Scientist: The target is a ubiquitin-like domain-containing protein from the fungus Wallemia, and the sequence may be just one domain of it. The binder is a nanobody.
Target sequence: MAENSETNANDGKVNLKVAYSQGGSEDEIQFSVKPTTKLGKIFAAFCQRTGQDPATVRFTFNGDRLEADDTVKQHEIEDDDQIQAHVAQIGGQ
Starting nanobody: QVQLVESGGGLVQAGGSLRLSCAASGAGFSLLVMTWFRQAPGKEREFVAAVSPSGDVETYLPSVKGRFTISRDNAKNTVYLQMSSLKPEDTAVYYCGGRDPGRGGGASDIQYWGQGTQVTVSS

Computed backbone of the complex, before any changes:
């Protein structure tokens, strides 16, 4: 309703965010990708940005677990949708 | 090996727009993740945006969502930052950076830096 095709700077790209909590802080990273982009590329970029080990992070959308070989389109992720990153807590007190 | 030169900064009123360019020379531009960072006086260098070598993944600082767009033209060895709806908080020196795709995305992971271009947003 509030969205129209002219709000995308590059036709065919999806603007999504990946949110995560670490140490009691809430944070997010904004992504712009094609619907055919494999989620693994988003996961890798997230881990590079946040300094996280890819093996320690799980990603979900609307409660469904996401896999690296899935695509944005496959999960019907649309503009302003949020992927949740579940970051393992490492280290001591 | 890769040298980066930013341009397009300046003084602009709040609500205005600017387009920054970062021209690369040397070999290997198309293999790099290209980034923009910014540094306001007295603050640490802050990530703004990144674009993958092929251009298919763009990543943004949340506070610039919907206002800034990173893009690249590999034929021209140039990366751009289109800035709109500028706010006084966007005032900073903007730096273009490049890194191999396998590296982390922090400022310490950037292999090539430009000299920076000043953006000043007046209220």
């Amino acid at each position: 309703m509030a969205e129209n095709s002219e709000t995308n700077a590059n036709d065919g790209k999806v603007n999504l965010k990946v949110a995560y909590s670490q140490g009691g802080s809430e944070d997010e990273i904004q992504f712009s990708v094609k619907p055919t982009t494999k989620l693994g590329k988003i996961f890798a970029a997230f881990c590079q940005r946040t300094g996280q080990d890819p093996a320690t992070v799980r990603f979900t959308f609307n409660g469904d677990r996401l896999e690296a070989d899935d695509t944005v389109k496959q999960h019907e992720i649309e503009d302003d949708d949020q992927i949740q990153a579940h970051v393992a807590q490492i280290g001591g007190q | 090996q890769v040298q980066l030169v930013e341009s397009g900064g300046g003084l602009v009123q709040a609500g205005g727009s600017l387009r920054l360019s970062c021209a690369a020379s040397g070999a290997g531009f198309s293999l790099l993740v290209m980034t923009w960072f910014r540094q306001a006086p007295g603050k640490e260098r802050e990530f703004v945006a990144a674009v993958s070598p092929s251009g298919d993944v763009e990543t943004y600082l949340p506070s610039v969502k919907g206002r800034f767009t990173i893009s690249r033209d590999n034929a021209k060895n140039t990366v751009y930052l289109q800035m709109s709806s500028l706010k006084p908080e966007d005032t900073a020196v903007y730096y273009c950076g490049g890194r191999d795709p396998g590296r982390g995305g922090g400022a310490s992971d950037i292999q090539y830096w430009g000299q920076g271009t000043q953006v000043t947003v007046s209220s």
Where do the two meet?

Colleague: Numbering runs straight along each chain, not by an antibody scheme. The site on the target combines a strand (I29 to V33), a helical stretch (K41, I42, A45, Q48, R49) and nearby loops with K13, K34 and G51. From CDR2, V57 lies against F31, V33 and K41 of the target, D56 forms a salt bridge with K41, and E58 forms one with K13 while its backbone hydrogen-bonds to S32. CDR3 works mostly around the target's Q48. These structures and rankings are all computed; no experiment stands behind any of them.

Scientist: Start with CDR3. What does G104K do alone?

Colleague: That mutant ranks worse, so the starting design remains the running best. G104 makes only slight contact with the target's Q48, and the model finds no dependable placement for K104. A long, mobile charged side chain may simply lack a settled partner here.

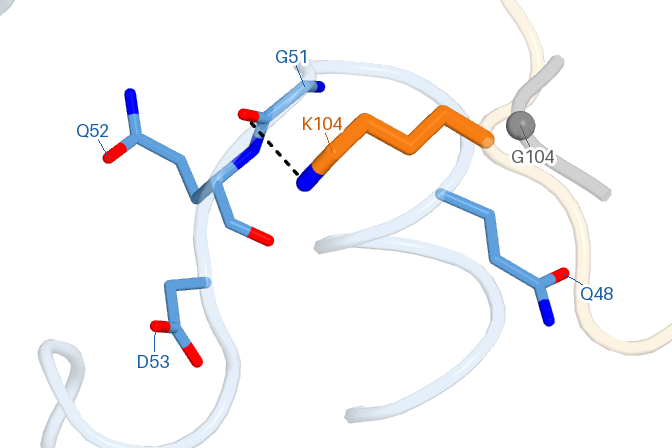
Close-up of G104K near target residues Q48, G51, Q52 and D53, with the old side chain gray, the new one orange and the target blue. Only one of the repeated predictions is pictured each time, with dashes for its possible hydrogen bonds; only those that persist from model to model count as bonds in the text.

Scientist: The next mutant pairs S54I in CDR2 with R99K in CDR3. How does it fare?

Colleague: It underperforms the running best in silico and is dropped. I54 makes the same faint contact with the target's K41 as S54 did. At 99, the arginine's hydrogen bond to Q48 disappears, and K99 has no lasting contact. Lysine keeps the positive charge but has fewer hydrogen-bonding groups, which may contribute. The two replacements aren't separated.

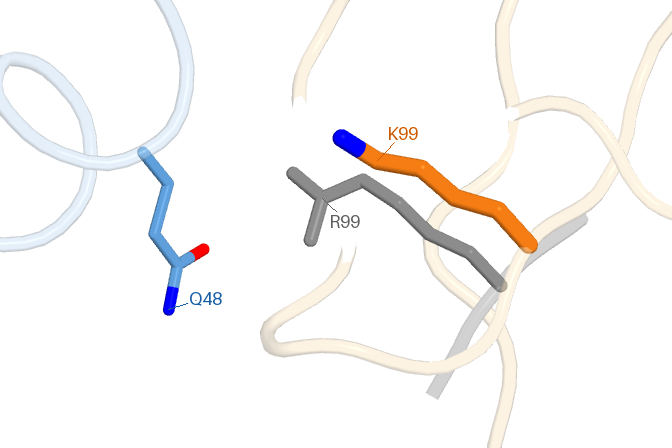
Close-up of R99K beside target residue Q48.

Scientist: And R99K with T59S, also in CDR2?

Colleague: Predicted affinity decreases, and the starting design stays in place. S59 still rests against the target's F31, as T59 did, while K99 keeps only a glancing contact with Q48 in place of the hydrogen bond. Losing that bond is a plausible cause, though serine also lacks threonine's methyl group, so the blame can't be assigned.

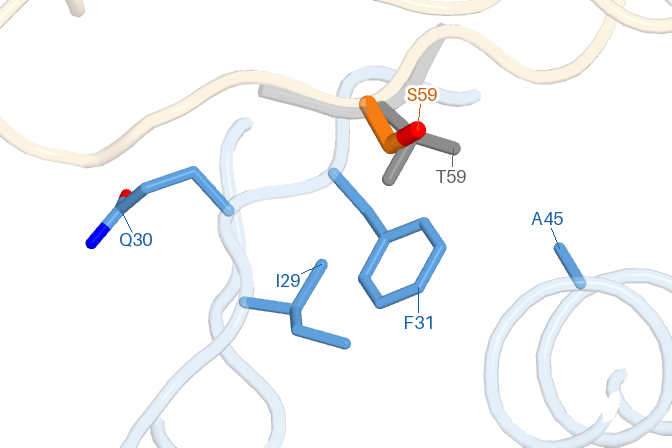
Close-up of T59S with target residues I29, Q30, F31 and A45.

Scientist: Now a single replacement in the middle of CDR2: E58A.

Colleague: This one is predicted to be strongly deleterious, and it isn't kept. E58 has a salt bridge with the target's K13, plus packing and a backbone hydrogen bond at S32. Alanine has no charge to offer K13, and the model can't place A58 reliably. The likely reason is the lost charge pairing.

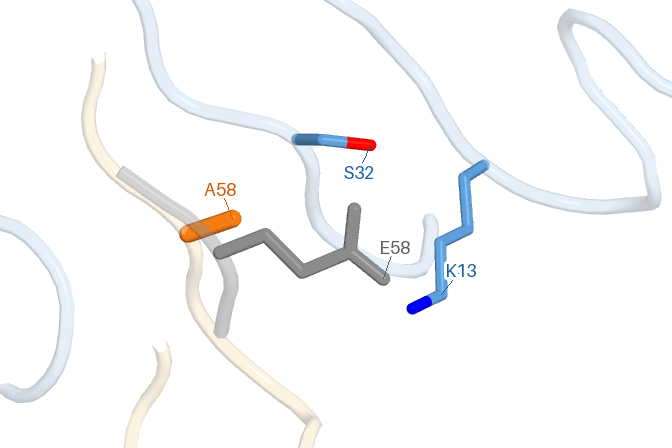
Close-up of E58A with target residues K13 and S32.

Scientist: Would a closer mimic do? Take E58Q, together with G102T and G104N in CDR3.

Colleague: The mutant ranks far worse, and the running best is still the starting design. Q58 is nearly the size of glutamate but neutral, so it can't form the salt bridge with K13. None of the three new residues is placed with confidence. The lost charge probably matters, but the two CDR3 glycines, which lie close to Q48, change at the same time.

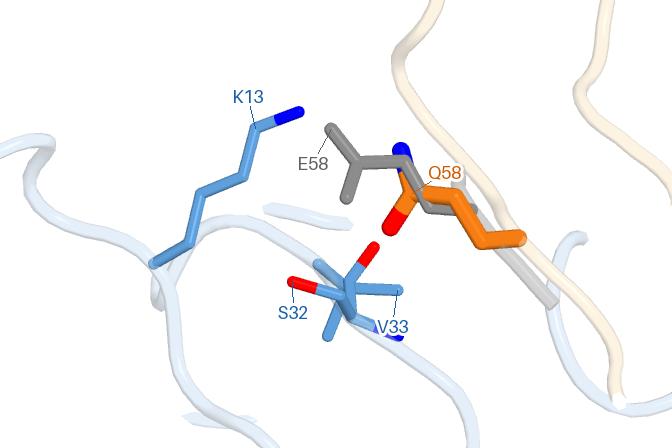
Close-up of E58Q with target residues K13, S32 and V33.

Scientist: Next, three at once: G55S in CDR2, with R99L and P101G in CDR3.

Colleague: It outperforms the starting design in silico by a wide margin and becomes the running best. On paper it gives things up: the backbone hydrogen bond from 55 to the target's K13 goes, and so does the one from R99 to Q48, leaving L99 in light contact there. G101 keeps the backbone hydrogen bond that P101 made to Q48, and D100 adds another. That extra bond may help, but the contacts don't account for so large a gain, and no single replacement can claim it.

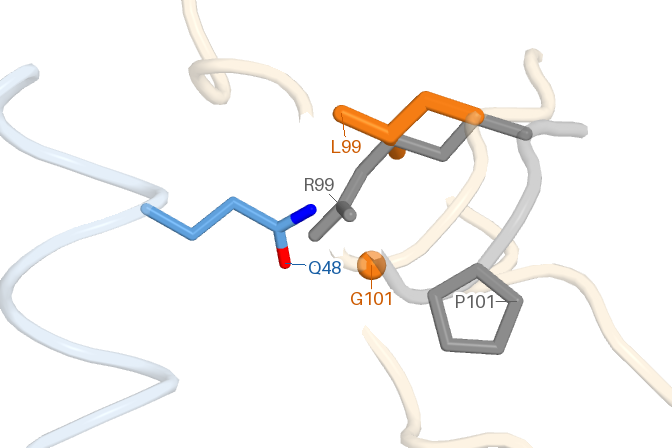
Close-up of R99L and P101G with target residue Q48.

Scientist: On that new background, what about S52N in CDR2?

Colleague: It ranks better, so N52 is carried forward. S52 has no lasting contact with the target, whereas N52 just reaches K41. A longer polar side chain near a lysine is a reasonable fit, though so faint a contact explains the gain only in part. As the only change, the replacement does own the result.

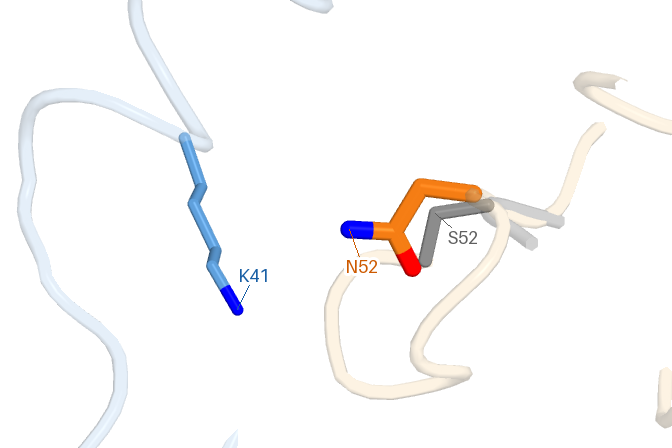
Close-up of S52N with target residue K41.

Scientist: Does G104K behave any differently now?

Colleague: Here it is predicted to be neutral, and the running best keeps G104. Unlike in the first mutant, K104 has a defined place, lying against the target's G51, where G104 only brushes Q48. The surrounding loop differs now, which may be why the lysine is tolerated, but the added contact brings no predicted gain.

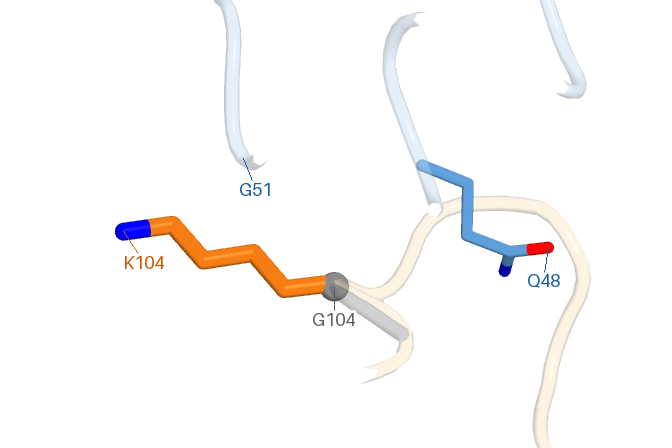
Close-up of G104K with target residues Q48 and G51.

Scientist: Then V33L in CDR1 with G105V in CDR3?

Colleague: Predicted affinity drops sharply, and the mutant is set aside. L33 touches Q48 as lightly as V33 did. V105 lies against Q48 and R49 and keeps its backbone hydrogen bond to Q48, but loses the one to R49. L99 and D100 also lose their contacts with Q48. A branched side chain in place of glycine may disturb the loop, though the pair isn't tested apart.

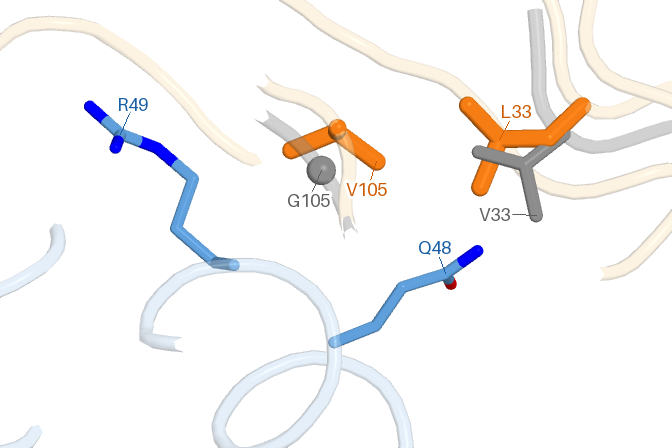
Close-up of V33L and G105V with target residues Q48 and R49.

Scientist: What about a CDR3 triple: L99T, D100E and G104Y?

Colleague: It ranks far worse, despite gaining contacts. Y104 hydrogen-bonds to the backbone of the target's A45 and covers Q48 and R49, and R103 reaches G51. Against that, T99 and E100 lose their hold on Q48, G105 loses its backbone hydrogen bond there, and the binder's K65 ends up near the target's K17, a like charge. Swapping leucine for smaller, polar threonine may cost packing, but the three changes can't be untangled. The running best stands.

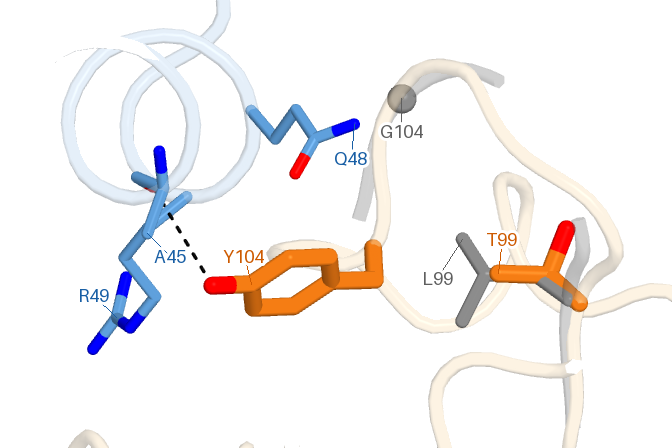
Close-up of L99T and G104Y with target residues A45, Q48 and R49, the old binder laid onto the new pose.

Scientist: And G101R, alone in the same loop?

Colleague: There is no real change in rank, so G101 stays. Both residues only graze Q48. Even a long, charged side chain is tolerated, which suggests that there is open space around this position.

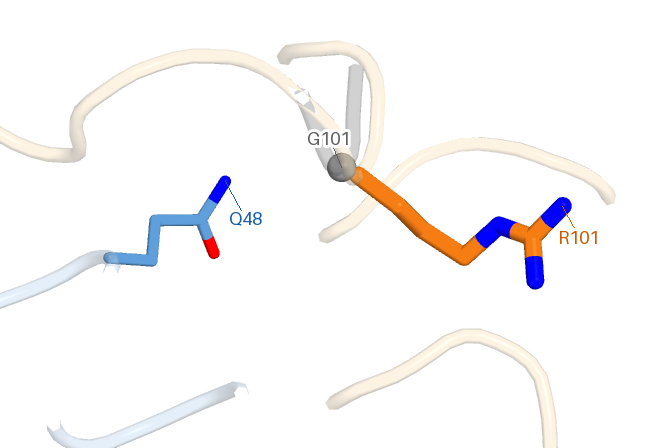
Close-up of G101R with target residue Q48.

Scientist: Here is another triple: V33E in CDR1, with G101S and G104Y in CDR3.

Colleague: This mutant underperforms in silico and is not adopted. E33 makes the same slight contact with Q48 as V33, S101 has no steady one, and Y104 skims A44, C47 and Q48. Meanwhile T59 comes away from the target's I29, and D100 loses its backbone hydrogen bond to Q48. Those losses may outweigh the tyrosine's light contacts, but which replacement causes them is unclear.

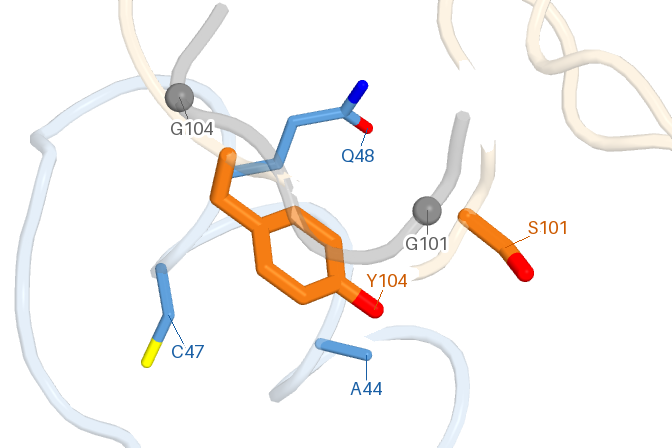
Close-up of G101S and G104Y with target residues A44, C47 and Q48.

Scientist: Back to CDR2. What does V57E do by itself?

Colleague: It is predicted to be severely deleterious, and V57 remains. The valine sits against F31, V33 and K41 of the target; the model has no trustworthy position for E57. K41 might look like a partner for an acid, but the likely problem is placing a charge against greasy F31 and V33.

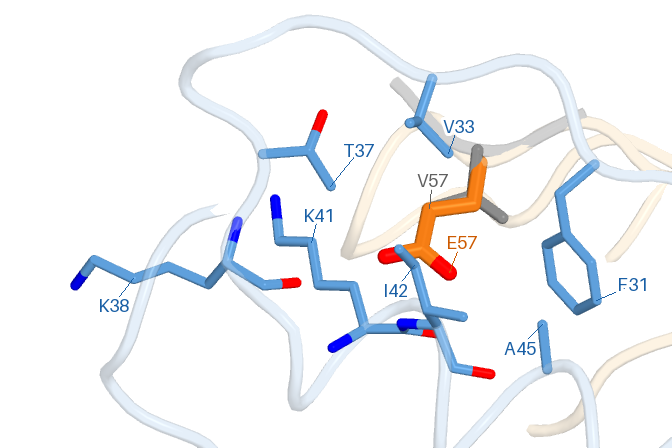
Close-up of V57E with target residues F31, V33, T37, K38, K41, I42 and A45, the variant laid onto the earlier design's pose.

Scientist: Suppose the residue stays greasy: V57I, with D100S in CDR3.

Colleague: Even so, it ranks far worse and is rejected. I57 still meets F31 and K41 and adds I42, but no longer meets V33. S100 keeps the backbone hydrogen bond to Q48. Isoleucine is one carbon larger, so a tight fit around 57 is possible, but the contacts alone don't explain so large a drop, and two positions change together.

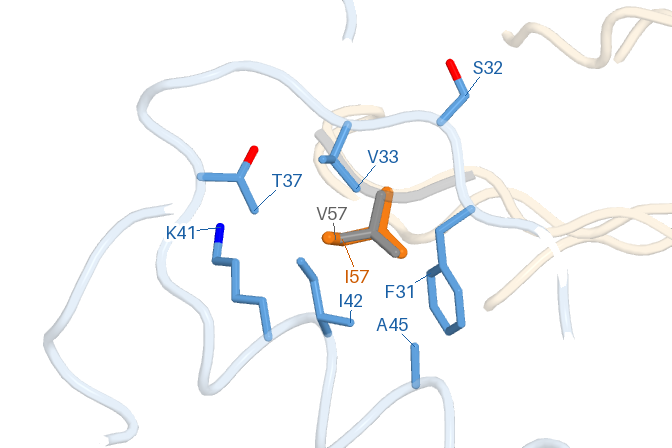
Close-up of V57I with target residues F31, S32, V33, T37, K41, I42 and A45.

Scientist: What if V57E returns alongside G105L and G106I in CDR3?

Colleague: Predicted affinity again falls a long way, and the running best is unchanged. None of the three new residues is placed reliably. V57E alone already gives a large drop, so charge in the greasy patch is a sufficient explanation. G105 normally makes backbone hydrogen bonds to Q48 and R49, but what the two glycine replacements add can't be told.

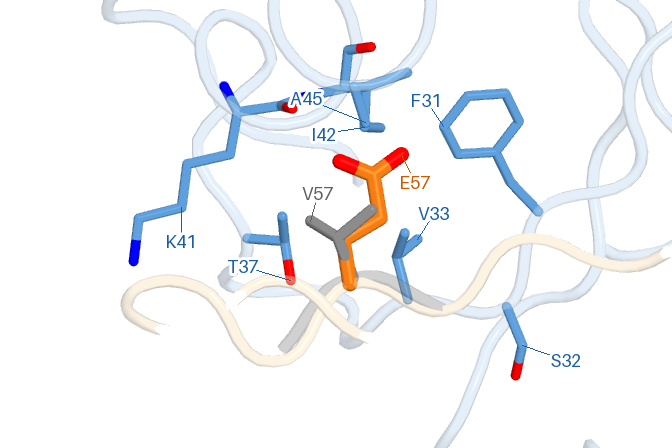
Close-up of V57E with target residues F31, S32, V33, T37, K41, I42 and A45, the variant laid onto the earlier design's pose.

Scientist: Now G101P, which restores the original proline, combined with G104K.

Colleague: The pair ranks better, so P101 and K104 both join the running best. P101 makes a backbone hydrogen bond to Q48 where G101 only grazes it, and K104 rests on G51, although T59 loses its packing on I29. Since G104K alone is neutral on this same background, the gain probably comes from the proline, whose rigidity may steady the loop, or from the pairing.

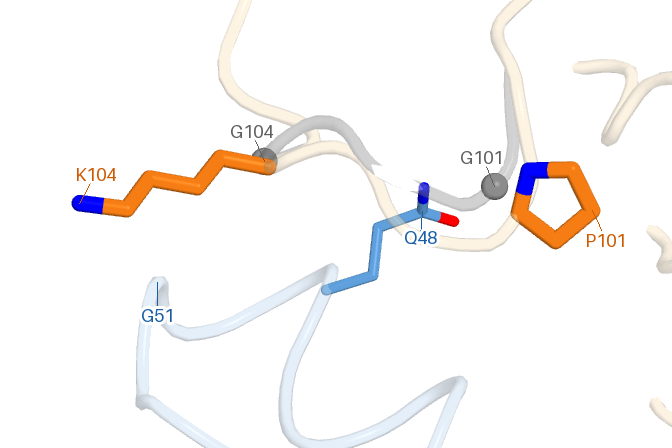
Close-up of G101P and G104K with target residues Q48 and G51.

Scientist: Next, S55E and V57L in CDR2, plus G106S in CDR3?

Colleague: It ranks worse and goes no further. E55 lightly touches K13 and K34, and S106 meets R49 as faintly as G106 did. L57 keeps all of valine's contacts and adds I42 and A45, so the contact list looks richer, not poorer. The contacts don't explain the result, and it can't be pinned on one replacement.

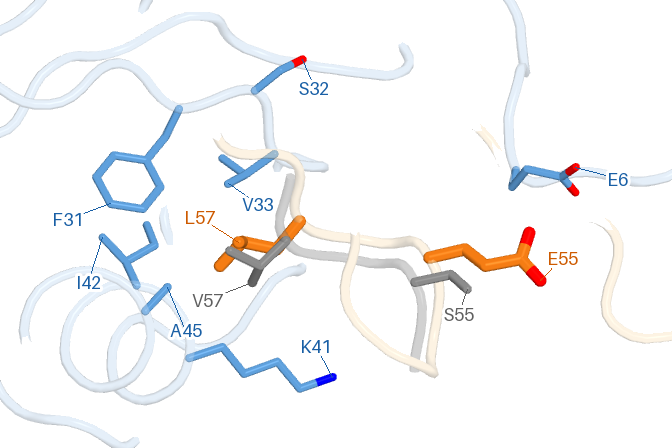
Close-up of S55E and V57L with target residues E6, F31, S32, V33, K41, I42 and A45.

Scientist: And D100S on its own?

Colleague: It is predicted to be neutral, and D100 is retained. The hydrogen bond to Q48 comes from the backbone at this position, so it survives the change. The aspartate's charge seems to matter little here.

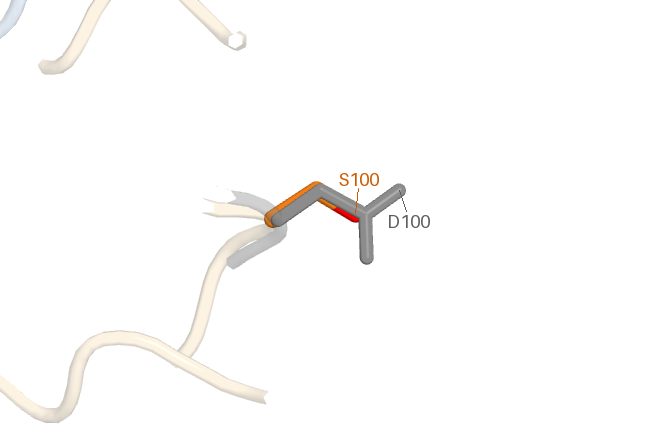
Close-up of D100S, with no target residue close enough to be drawn.

Scientist: Where does that leave the design?

Colleague: The overall best is the mutant that brought in P101 and K104. It differs from the start by S52N, G55S, R99L and G104K, and it ranks far better than the starting design.
Final nanobody: QVQLVESGGGLVQAGGSLRLSCAASGAGFSLLVMTWFRQAPGKEREFVAAVNPSSDVETYLPSVKGRFTISRDNAKNTVYLQMSSLKPEDTAVYYCGGLDPGRKGGASDIQYWGQGTQVTVSS

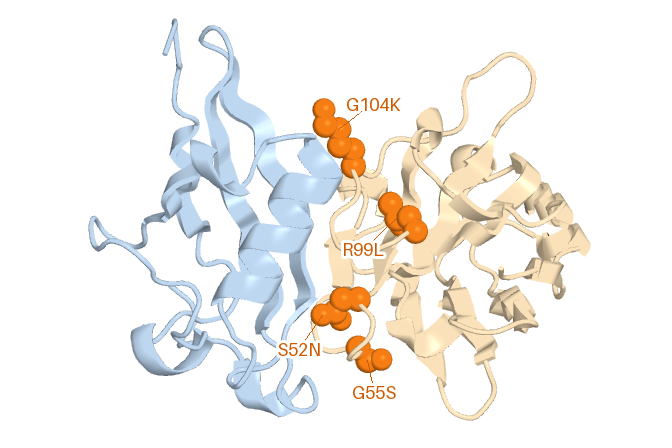
The whole final complex, target pale blue and binder pale orange, with the side chains that differ from the start as orange spheres.

Scientist: So what does this target want from a binder?

Colleague: The predictions favor a CDR2 that matches both greasy and charged features. Position 57 wants a compact, uncharged side chain against F31, V33 and K41. Valine is the best seen: glutamate fails even alone, while isoleucine and leucine do poorly only in combinations. Position 58 wants an acid for K13, since alanine fails alone and glutamine fails in company. D56 pairs with K41, but no replacement tests it. N52 is a modest, isolated improvement.

In CDR3, the backbone does much of the work, hydrogen-bonding to Q48 from 100, 101, 103 and 105. Side chains at 100 and 101 therefore have some freedom: D100S and G101R are both neutral. Leucine at 99 belongs to the strongest step, though its own share is unproven. Lysine at 104 depends on its surroundings, and tyrosine there appears only in losing combinations.

What to avoid is charge at 57, loss of the acid at 58 and, more tentatively, side chains in place of G105, which are tried only alongside other changes. More contacts don't guarantee a better rank, either: the tyrosine and leucine mutants both gain some and still fall behind.